A glutamate on a surface loop is the most distinctive residue of this site on the target, a type II toxin-antitoxin system VapC family toxin from Alphaproteobacteria. The binder was a nanobody, numbered here sequentially along its chain and not by an antibody scheme. All structures and outcomes below came from computation, and none was measured.

Target sequence: MYFDGTTLITLLADPDRAAAALVGAHRRFTSPLAVIEVLAARPDAGVTEFLDAQGIELRDMPPAHRLVEFAQAEGGADVGRLLHGACAAYYEAEVFVLPPQV

Starting nanobody: QVQLQESGGGLVAAGGSLRLSCAASGNSLRRYRMGWYRQAPGKERELVASINNDGDANYADSVKGRFTISRDNAKNTVYLAMASLKPEDTAVYYCAARAFWQIVDPELGEEYYQYWGQGTQVTVSS

A model of the two together, with the target as the first chain:
Amino acid sequence: MYFDGTTLITLLADPDRAAAALVGAHRRFTSPLAVIEVLAARPDAGVTEFLDAQGIELRDMPPAHRLVEFAQAEGGADVGRLLHGACAAYYEAEVFVLPPQV
Amino acid sequence: QVQLQESGGGLVAAGGSLRLSCAASGNSLRRYRMGWYRQAPGKERELVASINNDGDANYADSVKGRFTISRDNAKNTVYLAMASLKPEDTAVYYCAARAFWQIVDPELGEEYYQYWGQGTQVTVSS
């Protein structure tokens, strides 16, 4: 499962929801882009401690040619969605979607 | 672009077994969640099972314990093993694929699956 910045921000804000939502999520990854998005929104967030506690591996961004190839193929999305999509495609990891509360 | 072709449908007696196959071409399935849907006459199309690349599978309650979804990435193929078949399992069965980077909105349902097969008929006689 690949975790984008919006998801990490939400999980950081609600640790009990995080623990429940991640049950059964296999191979947990995120990227420097997602970490930067968290820190842009919450500069004092303990993102590194959170990733370690949840077993979420921080991996490198894909090689530049793979980002360009993905954007050429997928197009029509905003830059953030394209970059997260490229991470998911490169690592062969499905984007994690947090279930709605209630 | 992914093209999907179902096979293995047919007529089977109640309590019998059947194995559906979905062969993909045009792209590797390694980056796709694969699903099986079915549509009975006069009913809405419904999710039967889905599976990602890590083997995380989901099942409809009506088939849980009787049906098994699996995938063979080397053969670019997805399977649905159906056991203890009932007359209410009679439907056209569709294979579907969704890219791993596709954001899922729970309210959009089937619109998340980008590619669909033509369907294969399964008929369970009493």

That glutamate, target E94, initially met all three binding loops, through R33 in CDR1, N52 in CDR2 and R98 in CDR3. Nearby, binder W101 lay against the target's helices. Each candidate was made from, and compared with, the parent sequence, meaning the best design so far.

The first candidate combined R33K, D54I and R98P. R33 and R98 had formed salt bridges with target E94, and D54, in CDR2, with target R27. Predicted binding was far weaker, and no reliable complex emerged. Isoleucine and proline cannot form ion pairs, a likely cost even though lysine kept its charge.

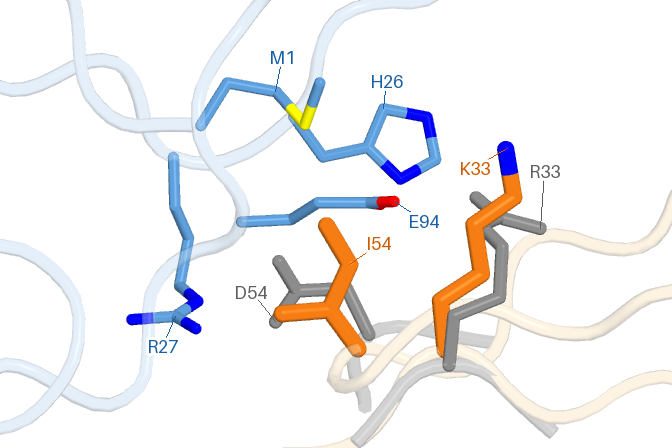
D54I and R33K overlaid on the parent's pose near target H26, R27 and E94, with old side chains gray, new ones orange and target residues blue. Each close-up shows one of several predicted models, with close polar atoms joined by dashes; the description keeps to bonds found in a majority of the models.

Next came D56H in CDR2 and F100G in CDR3. D56 had hydrogen-bonded to target H26, while F100 rested on target E92, A93 and E94 and made a backbone hydrogen bond with V95. The modelled interface deteriorated sharply, leaving the binding mode uncertain. Glycine removes packing surface and loosens the backbone, though losing the aspartate may also have mattered.

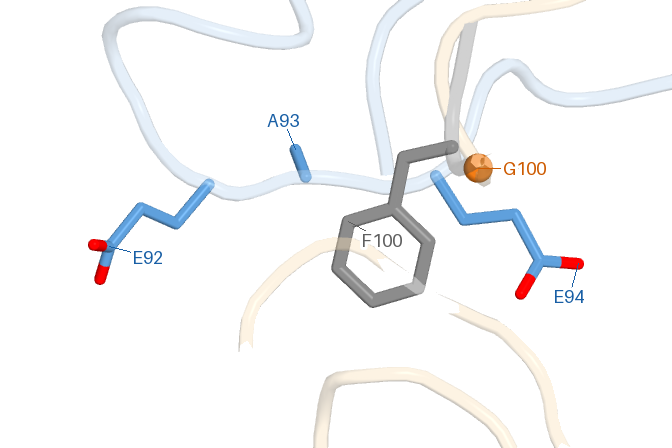
F100G beside target E92, A93 and E94.

R98V, F100L, D105P and P106D all altered CDR3. R98 had paired with target E94, F100 had covered that same loop, P106 had touched target P100, and D105 had no steady partner. The set was predicted to be highly damaging, with no dependable pose. The missing charge at 98 was one plausible cause.

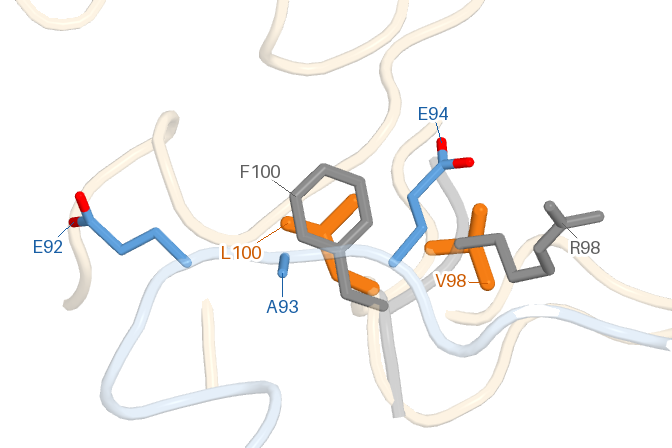
F100L and R98V with target E92, A93 and E94.

Another candidate carried G55E, F100M, Q102R and I103P. G55 and Q102 had made no lasting contact, F100 had lain along the target's E94 loop, and I103 against target V95. Predicted binding was stronger, and this became the parent sequence. R102 formed a salt bridge with target E74, and M100 kept target A93, E94 and the backbone bond to V95. P103 grazed target R81, V95 and V97, while E55 found no partner. The new ion pair may explain the gain, but it was not tested alone.

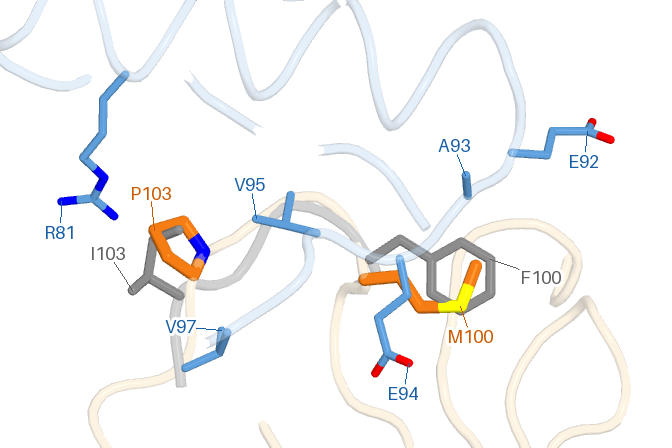
F100M and I103P among target R81, A93, E94, V95 and V97.

D56N, W101L and P103S followed. D56 had bonded to target H26, and P103 had made only light contacts. W101 had nestled against target F70, G85 and A89 and donated a hydrogen bond to E74. The result was a large predicted loss, without a credible complex. Leucine offers neither tryptophan's broad ring nor its NH group, which probably contributed.

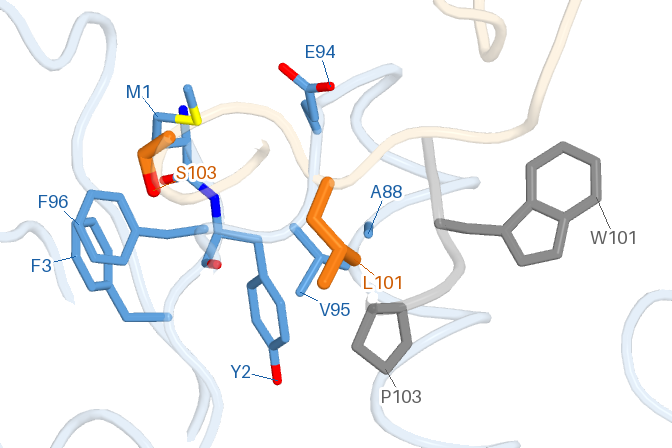
W101L and P103S overlaid on the parent's pose near target A88, E94 and V95.

D56T and R102Y replaced the partners of target H26 and E74, respectively. Together they were predicted to impair binding severely, and the nanobody could not be placed reliably. Both mutations removed a charge, and either could have been responsible.

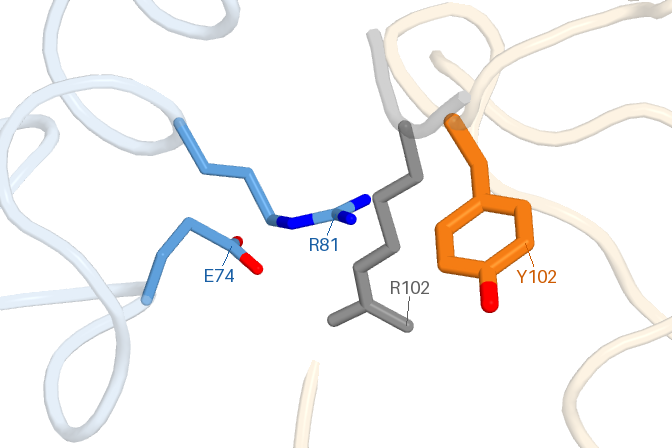
R102Y near target E74 and R81.

R33Y was paired with P103L. R33 had bridged to target E94, and P103 had brushed target R81, V95 and V97. Predicted binding became much weaker, with no trustworthy pose. Tyrosine cannot balance a glutamate's charge, and leucine may have relaxed a loop shape held by proline.

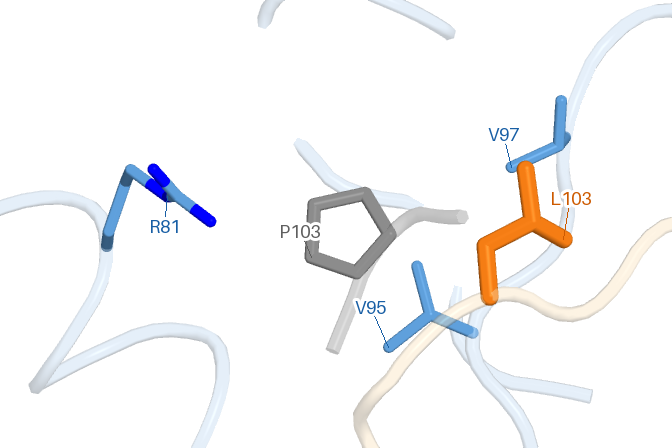
P103L with target R81, V95 and V97.

P106D and E110A changed CDR3 residues that had no steady target contact in this parent. The modelled interface improved, and both were carried forward. Neither new residue engaged the target, so the contacts did not explain the gain.

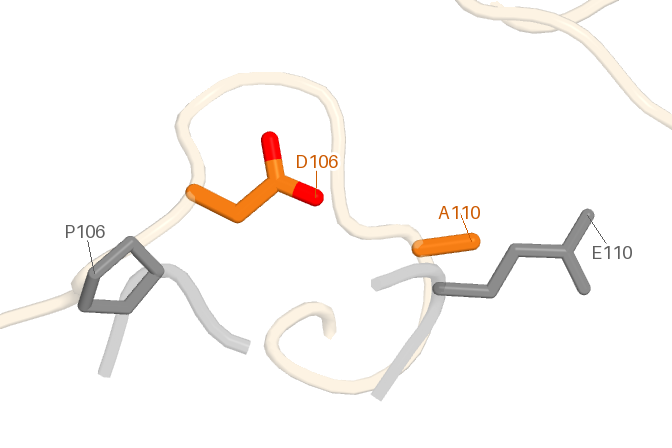
P106D and E110A, with no target residue close enough to draw.

A57T in CDR2, with A99L and D105P in CDR3, also replaced residues without lasting contacts. The combination was predicted to be advantageous and became the parent sequence. The new side chains stayed clear of the target, but others shifted. Binder N52 settled against target E94, and D56 gained contact with target M1 and a hydrogen bond to the H26 backbone. Binder R31 left target A89 and the like-charged R66. Subtle reshaping of the loops may have seated the nanobody better.

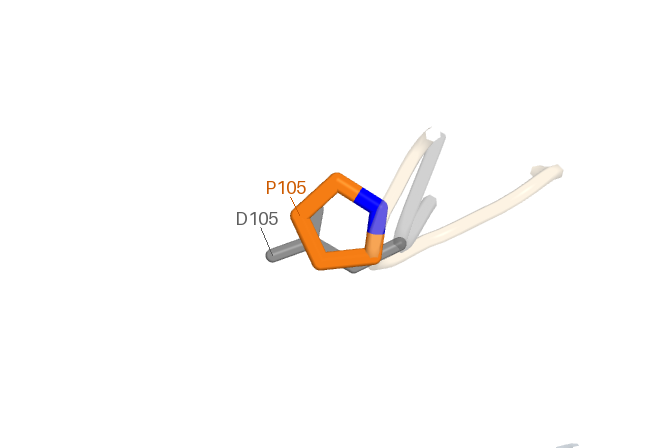
D105P, with no target residue near enough to be shown.

D54T, D56I and R102E were then tried together. D54 had paired with target R27, D56 had engaged target M1 and H26, and R102 had paired with target E74. The mutations were predicted to be very damaging, and no convincing complex formed. CDR2 lost its carboxylate contacts, while E102 would probably repel target E74.

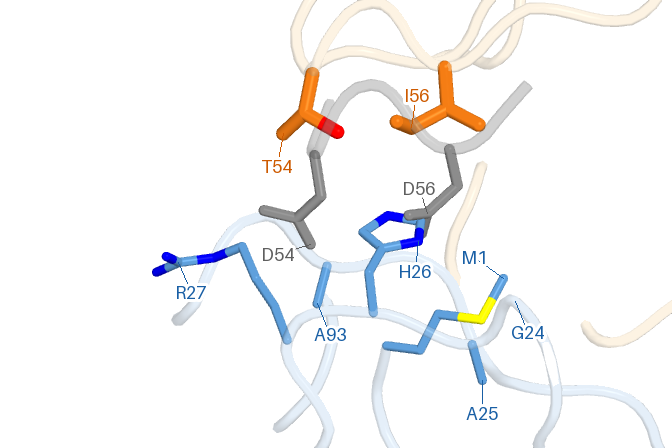
D56I and D54T near target M1, H26 and R27.

The next candidate held R30K, R33H, D54M and M100F. R30, R33 and D54 had formed salt bridges with target E92, E94 and R27, respectively, and M100 had lain on target A93 and E94. A steep predicted loss followed, with the pose unresolved. Phenylalanine had fitted in the starting design, so suspicion fell more on the disturbed ion pairs.

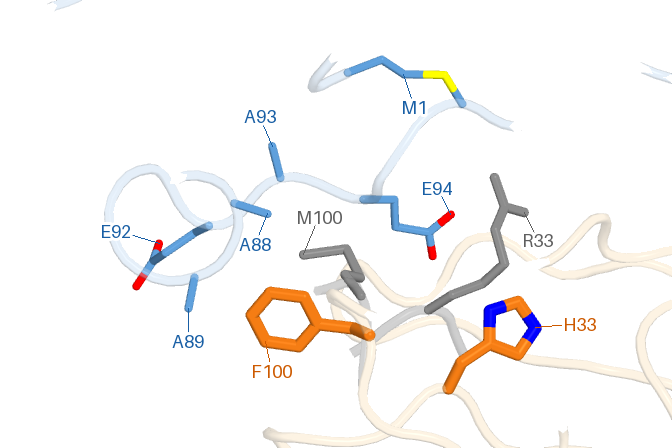
M100F and R33H beside target E92, A93 and E94.

R33N, N53V and R98L replaced the arginines paired with target E94 and a CDR2 asparagine hydrogen-bonded to the target's E92 backbone. The modelled interface deteriorated greatly and had no reliable arrangement. Target E94 was presumably left without a countercharge, and valine's side chain cannot hydrogen-bond.

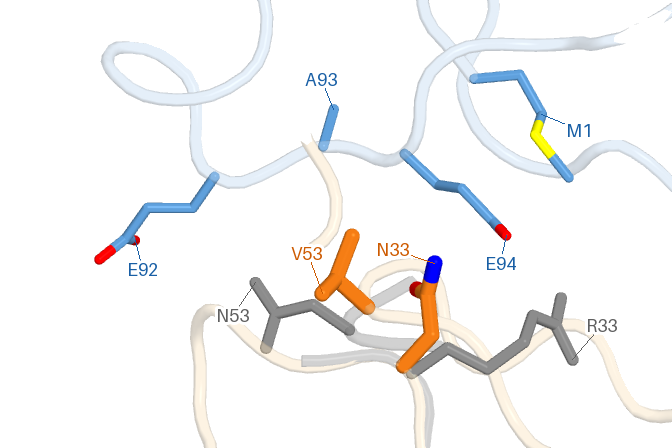
R33N and N53V overlaid on the parent's pose near target E92, A93 and E94.

D54L and M100H altered the partner of target R27 and the residue covering target A93 and E94. Predicted binding was far weaker, with no well-defined complex. Leucine has roughly aspartate's shape without its charge, and histidine may have suited the packing less well than methionine.

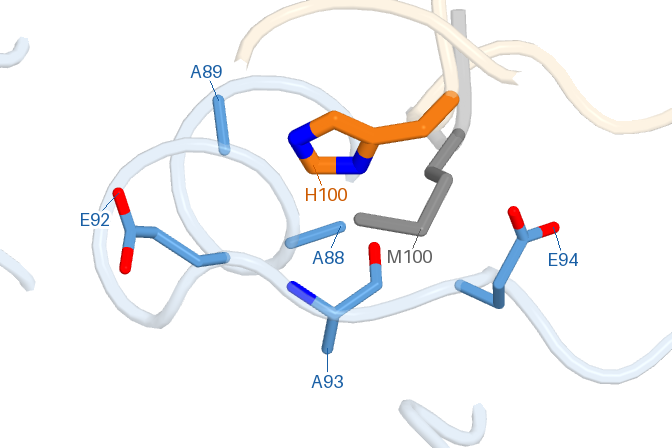
M100H with target E92, A93 and E94.

N52F and D54L both fell in CDR2, where N52 had hydrogen-bonded to target E94 and D54 had bridged to target R27. The pair was predicted to impair binding heavily, and its placement was uncertain. Hydrophobic side chains probably left these charged target groups poorly satisfied.

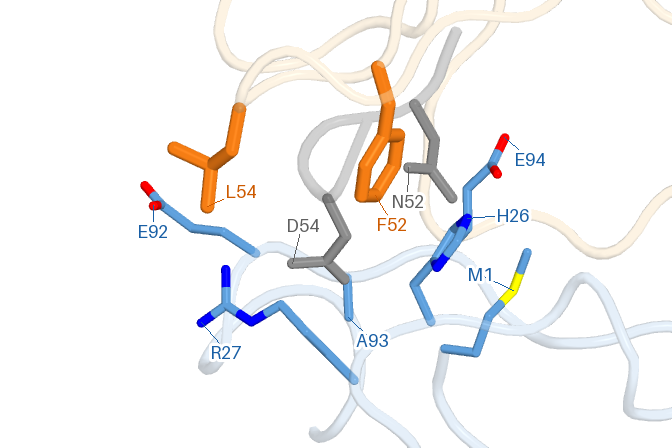
N52F and D54L near target R27 and E94.

R98E came with V104I. R98 had paired with target E94, whereas V104 had only skimmed target V97. The predicted loss was large, and no dependable pose was found. Setting glutamate against glutamate seemed a likelier cause than the conservative change at 104.

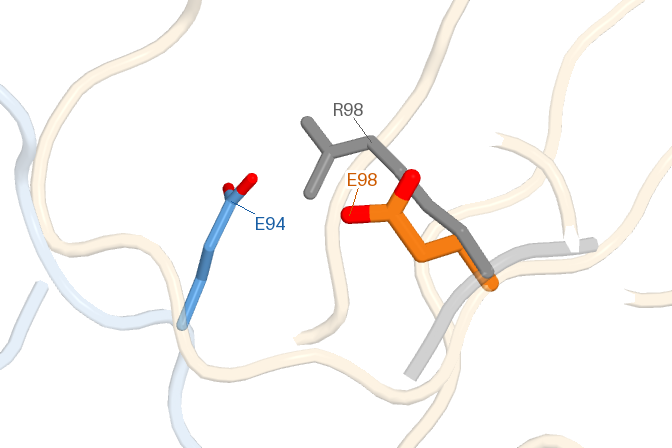
R98E overlaid on the parent's pose beside target E94.

M34V in CDR1 and E107V in CDR3 changed residues with no steady target partner. They were predicted to be tolerated, leaving binding about the same, and were not adopted. V107 made only a glancing contact with target V97, apparently too little to matter.

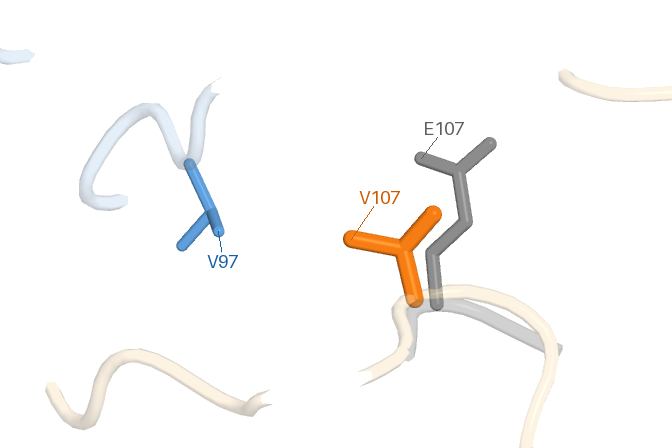
E107V near target V97.

D54Y, E55G, M100Y and P103I were also combined. D54 had paired with target R27, E55 had grazed target H26, M100 had covered target A93 and E94, and P103 had leaned on target R81. Predicted binding was much weaker, with no credible complex. G55 and I103 had both been present at the start, which pointed tentatively to the tyrosines.

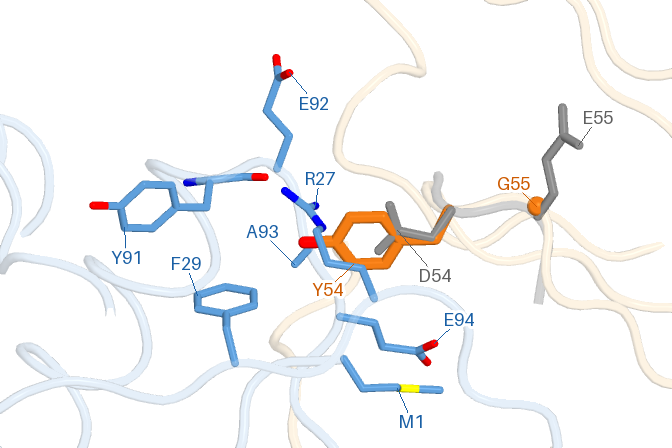
D54Y and E55G overlaid on the parent's pose near target M1, R27 and E94.

The best design overall carried G55E, A57T, A99L, F100M, Q102R, I103P, D105P, P106D and E110A. Its interface was modelled with confidence, and its predicted binding was far stronger than that of the starting nanobody.

Final nanobody: QVQLQESGGGLVAAGGSLRLSCAASGNSLRRYRMGWYRQAPGKERELVASINNDEDTNYADSVKGRFTISRDNAKNTVYLAMASLKPEDTAVYYCAARLMWRPVPDELGAEYYQYWGQGTQVTVSS

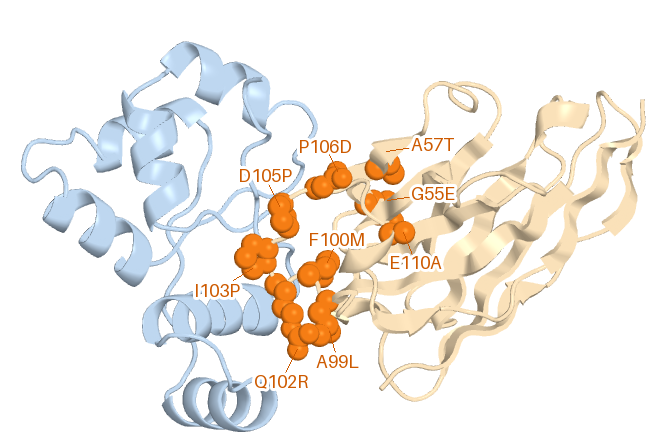
The whole final complex, with the target pale blue, the binder pale orange and side chains that differ from the start as orange spheres.

For this target, the predictions favored matched charges around a compact packing core. On the binder, that meant arginines at 33 and 98 for target E94, at 30 for target E92 and at 102 for target E74. In CDR2 it meant aspartates at 54 and 56, facing target R27 and H26, with asparagines at 52 and 53 hydrogen-bonding to the E94 loop. The core used tryptophan at 101 against the target's helices and methionine, or initially phenylalanine, at 100, whose backbone bonded to target V95. Proline at 103 rested on target R81.

The predictions disfavored neutralizing or reversing those charges, putting hydrophobic residues in place of the polar CDR2 contacts, and shrinking the core. Room for improvement lay mostly in loop positions around these anchors. Because every candidate combined mutations, these preferences are inferences from patterns, and no single substitution was shown to be decisive.